Variants of a minibinder against a bacterial AIG2-like protein

The target was a bacterial gamma-glutamylcyclotransferase AIG2-like domain-containing protein, or possibly one domain of it. Its binding site combined helices, strands and loops, and faced two helices of a 63-residue minibinder.

Target sequence: MSLKIFSYGTLQKSKFTRGKEVKPGTLTGAYEIMSGNFPLLQEMYKGTNVISGLLFEVTQDEINEIDDYENMPHFFKRQEKEIVLEDGTKATAWVYLLNEQIG

Starting binder sequence: SASVEDLIERARLVKDLLRELRGDERKANLRRRAKDFLRYLIARIRAQAPGVSGELIRDLENV

The predicted pose of the binder on its target:
Amino acid sequence: MSLKIFSYGTLQKSKFTRGKEVKPGTLTGAYEIMSGNFPLLQEMYKGTNVISGLLFEVTQDEINEIDDYENMPHFFKRQEKEIVLEDGTKATAWVYLLNEQIG
Amino acid sequence: SASVEDLIERARLVKDLLRELRGDERKANLRRRAKDFLRYLIARIRAQAPGVSGELIRDLENV
Repeated sequence: MSLKIFSYGTLQKSKFTRGKEVKPGTLTGAYEIMSGNFPLLQEMYKGTNVISGLLFEVTQDEINEIDDYENMPHFFKRQEKEIVLEDGTKATAWVYLLNEQIG
Repeated sequence: SASVEDLIERARLVKDLLRELRGDERKANLRRRAKDFLRYLIARIRAQAPGVSGELIRDLENV
């Protein structure tokens, strides 16, 4: 069973996407993108936004490396989300987003 | 695991984020967490490349 990632940010132009088939898609929900050069996905209390990105497959070794690279679960966390592809079909993919903490 | 070059590239992005967030009181918690992320990356760089330039490290920390 293959693992899928949906990237709205810097993973899109990483070694993890090179030479791979990528599929454009959207994540819809109470989210906001922060920062220009280092996009950060933040969960919001309410509202609805459509976040564009690319869906691609990774191996278990690759996702372990990305977790390390993203300092998961400290700075980023990852969660499975429903992604709508261009042809209207739905796929479940891992999404890296800010790990919100009250502090 | 990530290569030293990958870690350095990531650290530069976090440095740029920290500089972008300077003086924004509404983002103080995010900036603090980004500083912790930068420290993590620098520790990883030092562990994987003990001979890494002190000048490089000082430049990364100029936030």

The site included aromatic residues (Phe38, Tyr69, Phe75), other nonpolar residues (Met34, Leu40, Leu98, Ile102) and an acidic helical stretch (Glu65, Asp68, Glu70). All structures and changes in binding were computed, and none was checked by experiment. Each mutant was made from, and compared with, the best design up to that point, called the working design.

(1) R10F replaced an arginine in binder helix 1 that formed a salt bridge with target Glu70, hydrogen-bonded to Thr10 and lay against Phe38 and Tyr69. Predicted affinity was lower. Phenylalanine kept the aromatic contacts but made neither polar bond, which probably explained the loss.

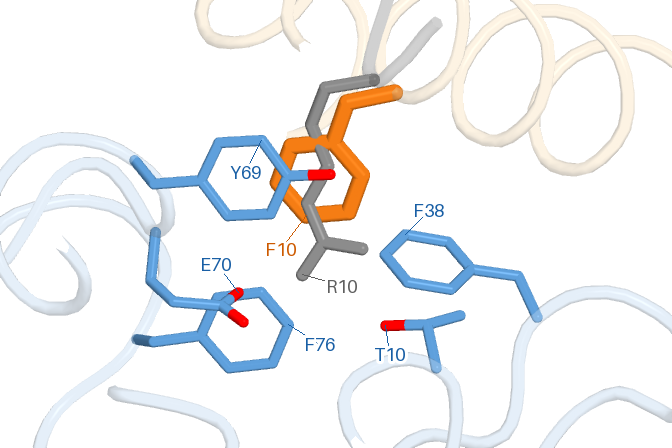
R10F is shown with the old side chain in gray, the new one in orange, and target residues including Thr10, Phe38, Tyr69 and Glu70 in blue. Throughout, dashed lines are the polar contacts of just the one model drawn; the description keeps to bonds found in a majority of the models.

(2) R10V+L13W+K27W changed the same arginine, binder Leu13, which touched target Thr10 and Phe38, and binder loop residue Lys27, which touched target Met34. The mutant had much lower predicted affinity and could not be placed reliably on the target. Lost arginine bonds or crowding by tryptophan could have contributed.

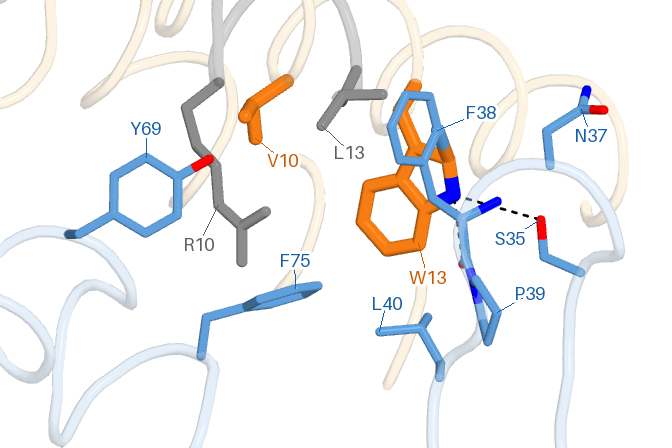
L13W and R10V are shown near target Asn37, Phe38, Leu40 and Tyr69.

(3) A34E altered a small residue in binder helix 2 that rested against target Phe75. Predicted affinity was much lower, and no dependable binding arrangement emerged. A larger, charged side chain was probably hard to accommodate against this nonpolar surface.

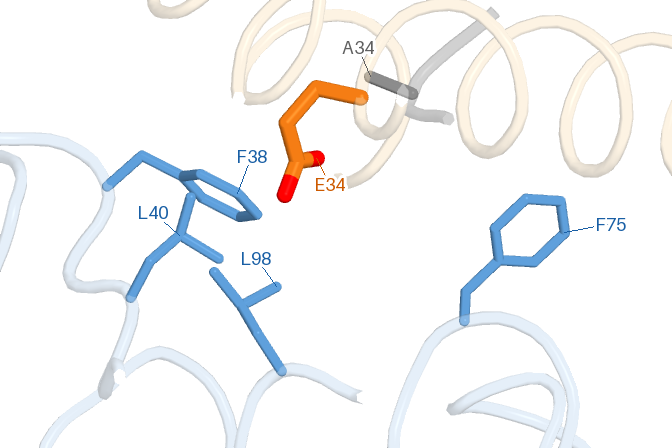
A34E is shown with target Phe38, Leu40, Phe75 and Leu98.

(4) R10W+N29S+L41F replaced binder Arg10 along with Asn29 and Leu41 in helix 2, which grazed target Gly103 and Tyr69, respectively. Predicted affinity was essentially unchanged, and the edits were not kept. Trp10 contacted target Leu11, Phe38, Tyr69 and Glu70, Phe41 met target Tyr69, and Ser29 had no stable partner. Added packing and new hydrogen bonds elsewhere may have offset the loss of the arginine's bonds and of polar links to target Asp68.

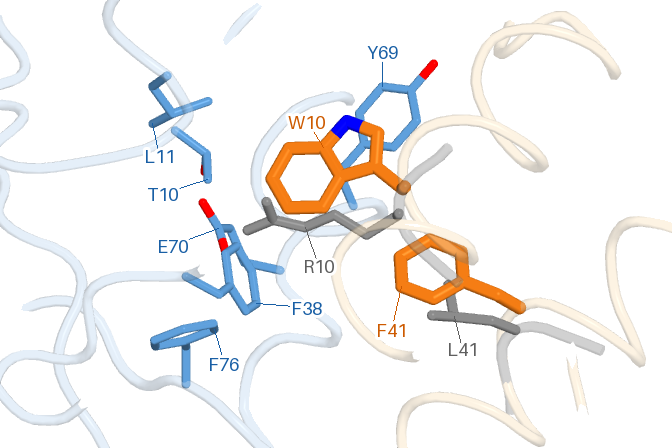
R10W and L41F are shown with target Leu11, Phe38, Tyr69 and Glu70.

(5) R44Y exchanged an arginine in binder helix 2 that formed a salt bridge with target Asp68. Predicted affinity was higher, and this mutant became the working design. Tyr44 lay against Asp68, while binder Tyr40 lost its hydrogen bond to that side chain and binder Leu30 gained contact with target Met34. The salt bridge appeared dispensable, although the contacts did not clearly explain the gain.

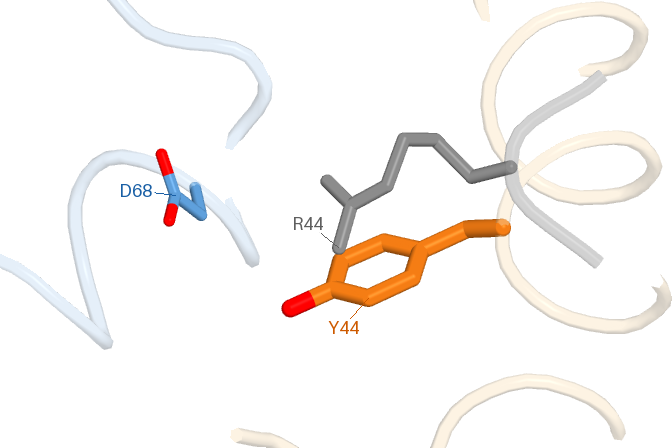
R44Y is shown beside target Asp68.

(6) K27Y changed the binder loop lysine that lay against target Met34. Predicted affinity stayed about the same, so the working design was retained. Tyrosine also touched Met34, suggesting that its ring did much the same job as the lysine's hydrocarbon chain.

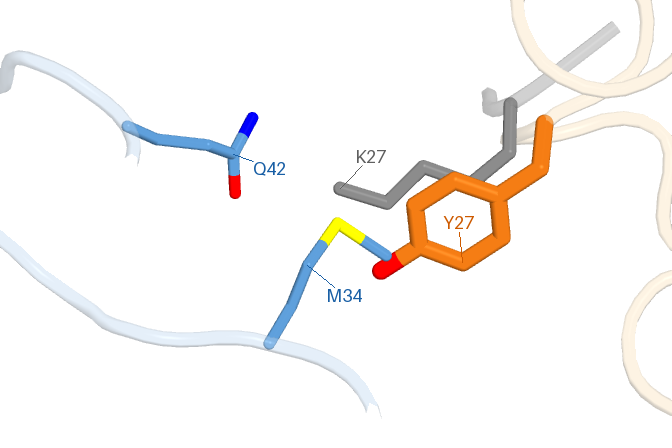
K27Y is shown with target Met34 and Gln42.

(7) A2M+L17D+N29Y altered binder Ala2, which touched target Tyr69 and bonded through its backbone to Glu65; Leu17 in helix 1, which contacted target Phe38 and Leu40; and Asn29, which hydrogen-bonded to the backbone of target Gly103. Predicted affinity was much lower, and the modelled complex was unreliable. Placing aspartate against a hydrophobic patch was a plausible cause, though that edit was not tested alone.

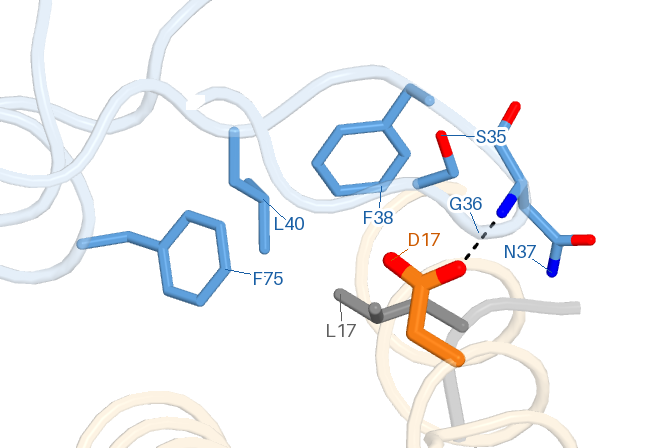
L17D is shown near target Ser35, Phe38, Leu40 and Phe75.

(8) L13Q+L17D+N29Y combined two of those edits with a change at binder Leu13, then in contact with target Asn37 and Phe38. Predicted affinity was again much lower, with no trustworthy placement. Making both leucines polar probably deprived target Phe38 of nonpolar cover, although a cost from N29Y could not be excluded.

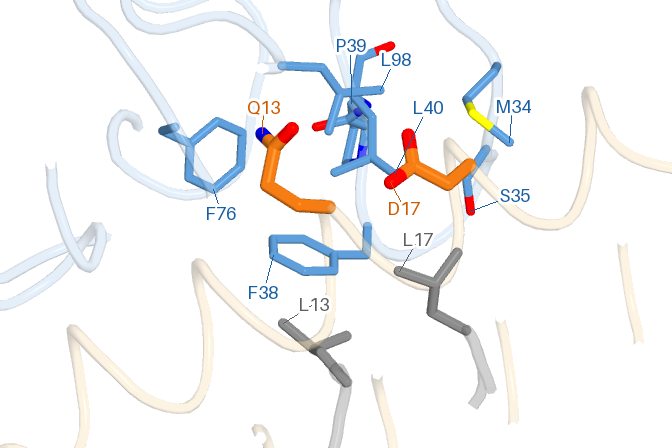
L17D and L13Q are superimposed on the earlier design's pose, near target Met34, Phe38 and Leu40.

(9) L30Q replaced a leucine in binder helix 2 that sat among target Met34, Phe75 and Leu98. The result was lower predicted affinity. Glutamine only brushed target Met34, Gln42, Leu98 and Glu100, suggesting that a polar amide could not settle into this patch as leucine had.

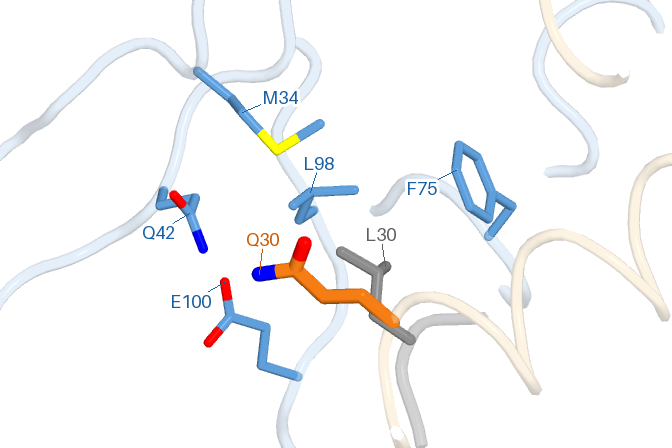
L30Q is shown with target Met34, Gln42, Phe75, Leu98 and Glu100.

(10) S1E+R10V+Y40T changed binder Ser1, whose backbone bonded to target Lys15 and Glu65; Arg10, the partner of target Glu70; and Tyr40 in helix 2, which touched target Asn71 and bonded to the Asp68 backbone. Predicted affinity was much lower. Glu1 made no lasting contact, Val10 reached only target Tyr69, and Thr40 scarcely met target Asn71. The shorter side chains probably failed to span the interface, and contacts elsewhere were also lost.

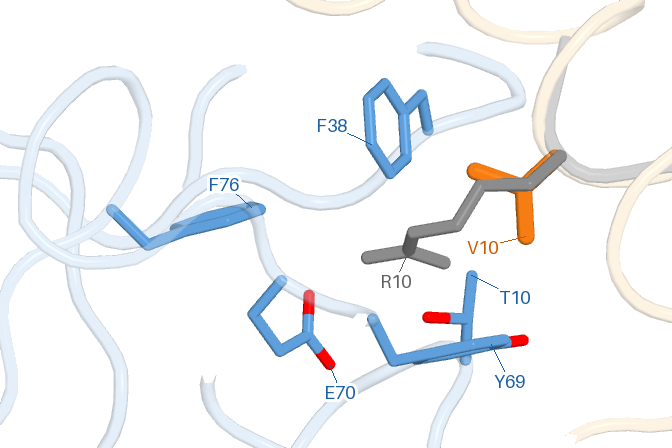
R10V is shown with target Thr10, Phe38, Tyr69 and Glu70.

(11) A2Q+F37M+Y40Q replaced binder Ala2, beside target Glu65 and Tyr69; Phe37 in helix 2, set among target Phe38, Glu70, Asn71 and Phe75; and Tyr40, beside target Asp68 and Asn71. This mutant had lower predicted affinity. Gln2 made only marginal contacts, Met37 kept just target Asn71 and Phe75, and Gln40 hydrogen-bonded to Asn71. The new bond apparently did not compensate for the reduced aromatic packing.

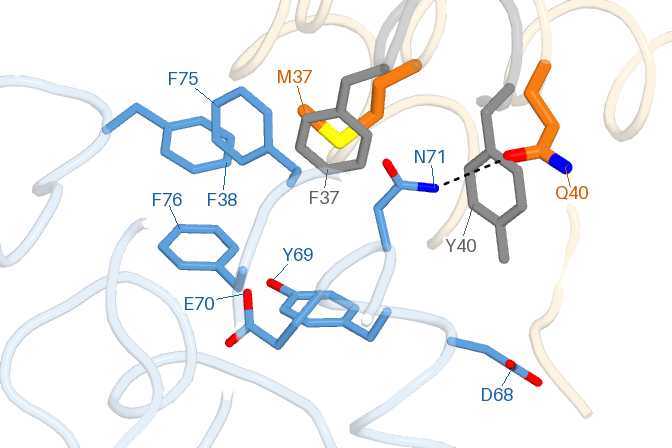
F37M and Y40Q are shown with target Phe38, Asp68, Glu70, Asn71 and Phe75.

(12) A2M alone lengthened the binder residue next to target Glu65 and Tyr69. Predicted affinity hardly moved, and the edit was set aside. Methionine kept the backbone bond to target Glu65 and lay against Phe16, Glu65 and Tyr69. Extra contact may have been worth little so near a potentially mobile chain end.

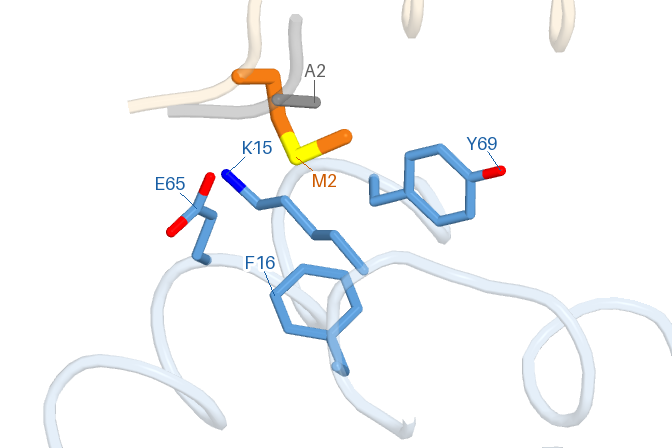
A2M is shown with target Lys15, Phe16, Glu65 and Tyr69.

(13) A2M+L18V+R33A joined that edit to changes at binder Leu18, which had no consistent target contact, and Arg33 in helix 2, which touched target Gly103 and bonded to the backbones of His74, Phe75 and Asn99. Predicted affinity was higher, and all three edits entered the working design. Met2 touched target Asp68 and Tyr69, Ala33 fitted against target Phe75 and Ile102, and binder Leu30 also reached Ile102. Removing the long arginine may have allowed closer nonpolar packing, but its effect was not separated from the others.

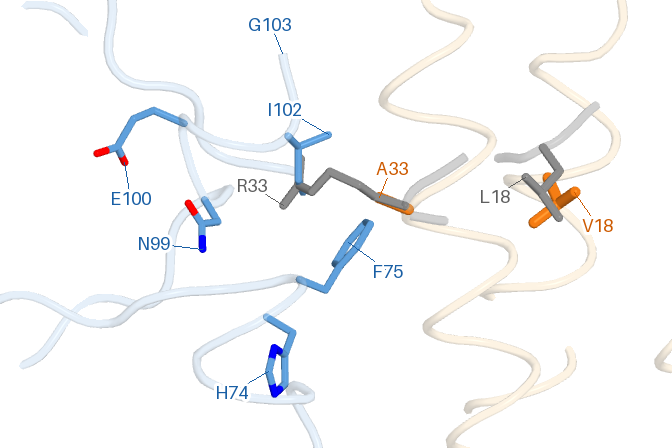
R33A and L18V are shown with target His74, Phe75, Asn99 and Ile102.

(14) R10V+E20K+A34M altered binder Arg10, still bonded to target Thr10, Tyr69 and Glu70, and binder Glu20 and Ala34, which lightly touched target Ser35 and Phe75, respectively. Predicted affinity was much lower, and the binder's position was uncertain. Every mutant containing R10V had a similar outcome, although added bulk at position 34 or the charge reversal could also have mattered.

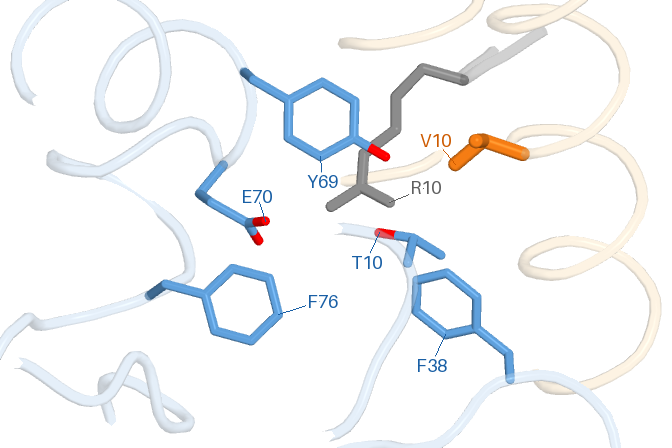
R10V is shown among target Thr10, Phe38, Tyr69, Glu70 and Phe76.

(15) K27Y was applied to the updated working design, in which binder Lys27 only grazed target Met34. There was no appreciable change in predicted affinity, and the edit was not adopted. Tyrosine made fuller contact with Met34, which seemed to add little by itself.

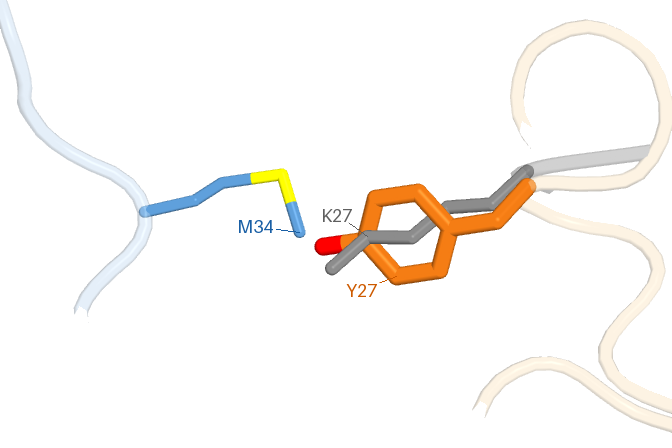
K27Y is shown beside target Met34.

(16) S1M replaced the binder's first residue, whose backbone hydrogen-bonded to target Lys15. Predicted affinity was lower. The methionine backbone bonded to both target Lys15 and Glu65, while binder Arg10 lost its bond to the backbone of target Tyr69. These opposing changes offered no clear explanation.

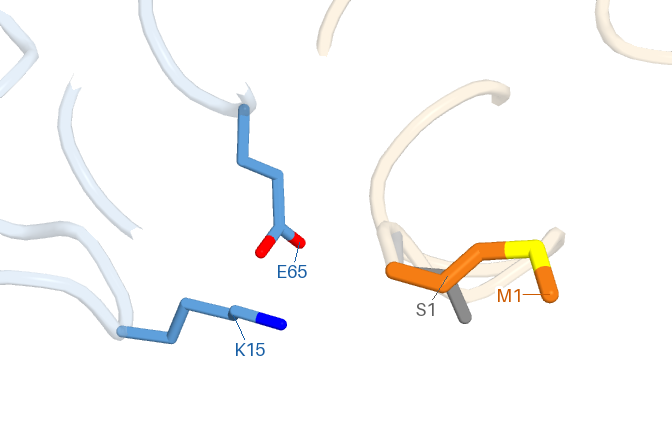
S1M is shown with target Lys15 and Glu65.

(17) L30Y+A33V+A34G altered binder helix 2, where Leu30 contacted target Met34, Leu40, Phe75, Leu98 and Ile102, and both alanines bordered target Phe75. Much lower predicted affinity followed. Tyr30 kept only Leu98 of those partners, touching target Gly103 and bonding to Glu100 instead. Val33 and Gly34 made the same contacts as the alanines, but binder Tyr40 lost its hold on target Asp68 and Asn71. The larger residues may have displaced the helix, and glycine may have destabilized it.

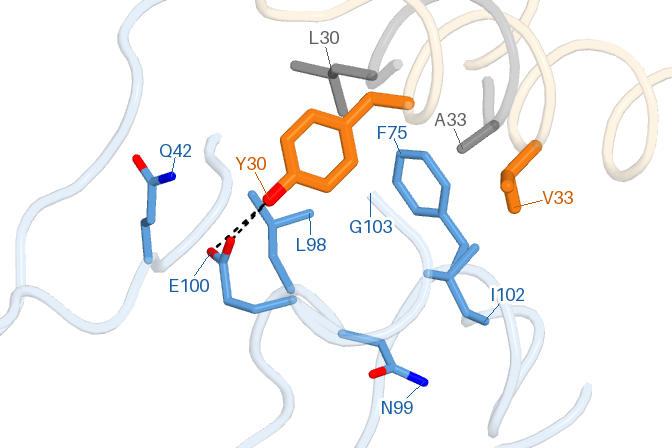
L30Y and A33V are shown with target Phe75, Leu98, Glu100, Ile102 and Gly103.

(18) L13I+K27Y+F37Y changed binder Leu13, in slight contact with target Thr10, Asn37 and Phe38; Lys27, near target Met34; and Phe37, against target Phe38, Glu70, Asn71 and Phe75. Predicted affinity was higher, making this the working design. Ile13 rested on target Phe38 and Tyr27 on target Met34. Tyr37 preserved the ring contacts and hydrogen-bonded to the backbone of target Tyr69, while binder Arg10 lost its bond to that backbone. Because K27Y alone had been neutral, the gain probably involved L13I, F37Y or both.

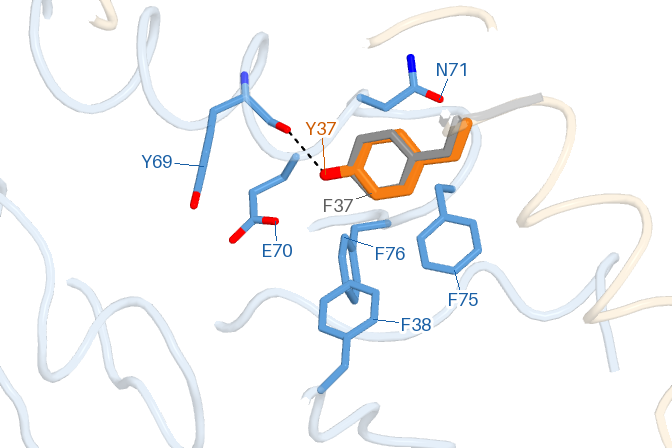
F37Y is shown with target Phe38, Tyr69, Glu70, Asn71 and Phe75.

(19) I13L+L17E+N29L replaced binder Ile13 and Leu17, both against target Phe38, and binder Asn29, which skimmed target Ile102 and Gly103. Predicted affinity was much lower. Both new leucines made only faint contacts, while Glu17 touched target Phe38 and hydrogen-bonded to Ser35. As in the L17D mutants, an acid beside the aromatic ring was a likely but unproven cause.

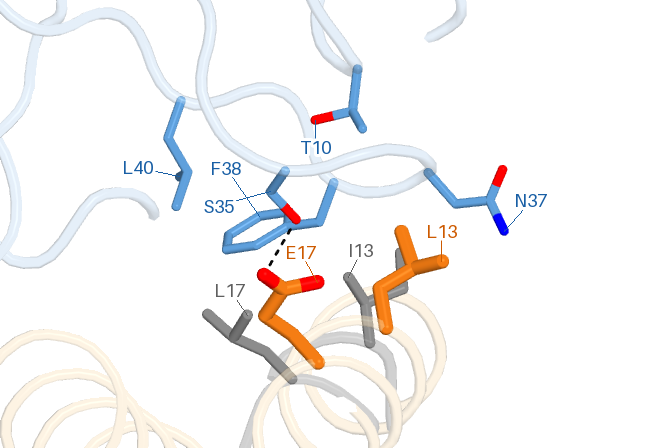
L17E and I13L are shown with target Thr10, Ser35, Asn37, Phe38 and Leu40.

The best design overall was mutant 18, which carried A2M+L13I+L18V+K27Y+R33A+F37Y+R44Y. Its predicted affinity was much higher than that of the starting binder, and its interface was modelled with confidence.

Final binder sequence: SMSVEDLIERARIVKDLVRELRGDERYANLRRAAKDYLRYLIAYIRAQAPGVSGELIRDLENV

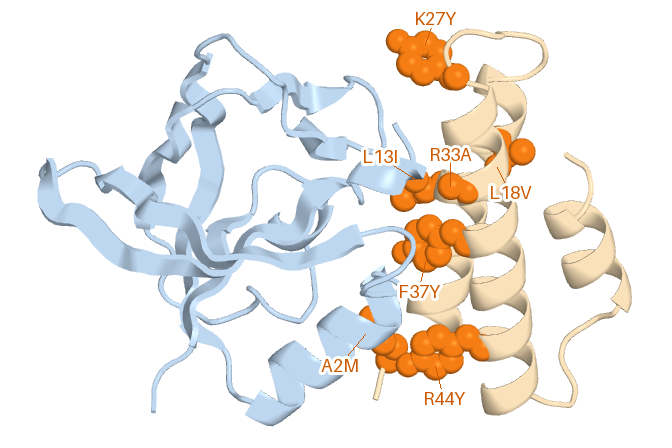
The final complex is shown with the target in pale blue, the binder in pale orange and the side chains that differ from the start as orange spheres.

Overall, the predictions favored a nonpolar binder face over target Phe38 and Phe75, bordered by polar bonds. In binder helix 1, this meant aliphatic residues at positions 13, 14 and 17 to cover Phe38, and arginine at position 10 to reach target Thr10, Tyr69 and Glu70. Tryptophan was tolerated there in one combination. In helix 2, they favored leucine at position 30 for the patch around target Met34 and Leu98, alanines at 33 and 34 beside Phe75, and an aromatic ring at 37, where tyrosine could also bond to the target backbone. Tyrosines at binder positions 40 and 44 suited the edge at target Asp68, whereas added contact at positions 2 and 27 made little difference alone.

The predictions disfavored phenylalanine at binder position 10, glutamine at 30, glutamate at 34 and methionine at 1. On the less direct evidence of combined edits, they also argued against valine at 10, acids at 17, tyrosine at 30, methionine or glycine at 34, and removal of the rings at 37 and 40.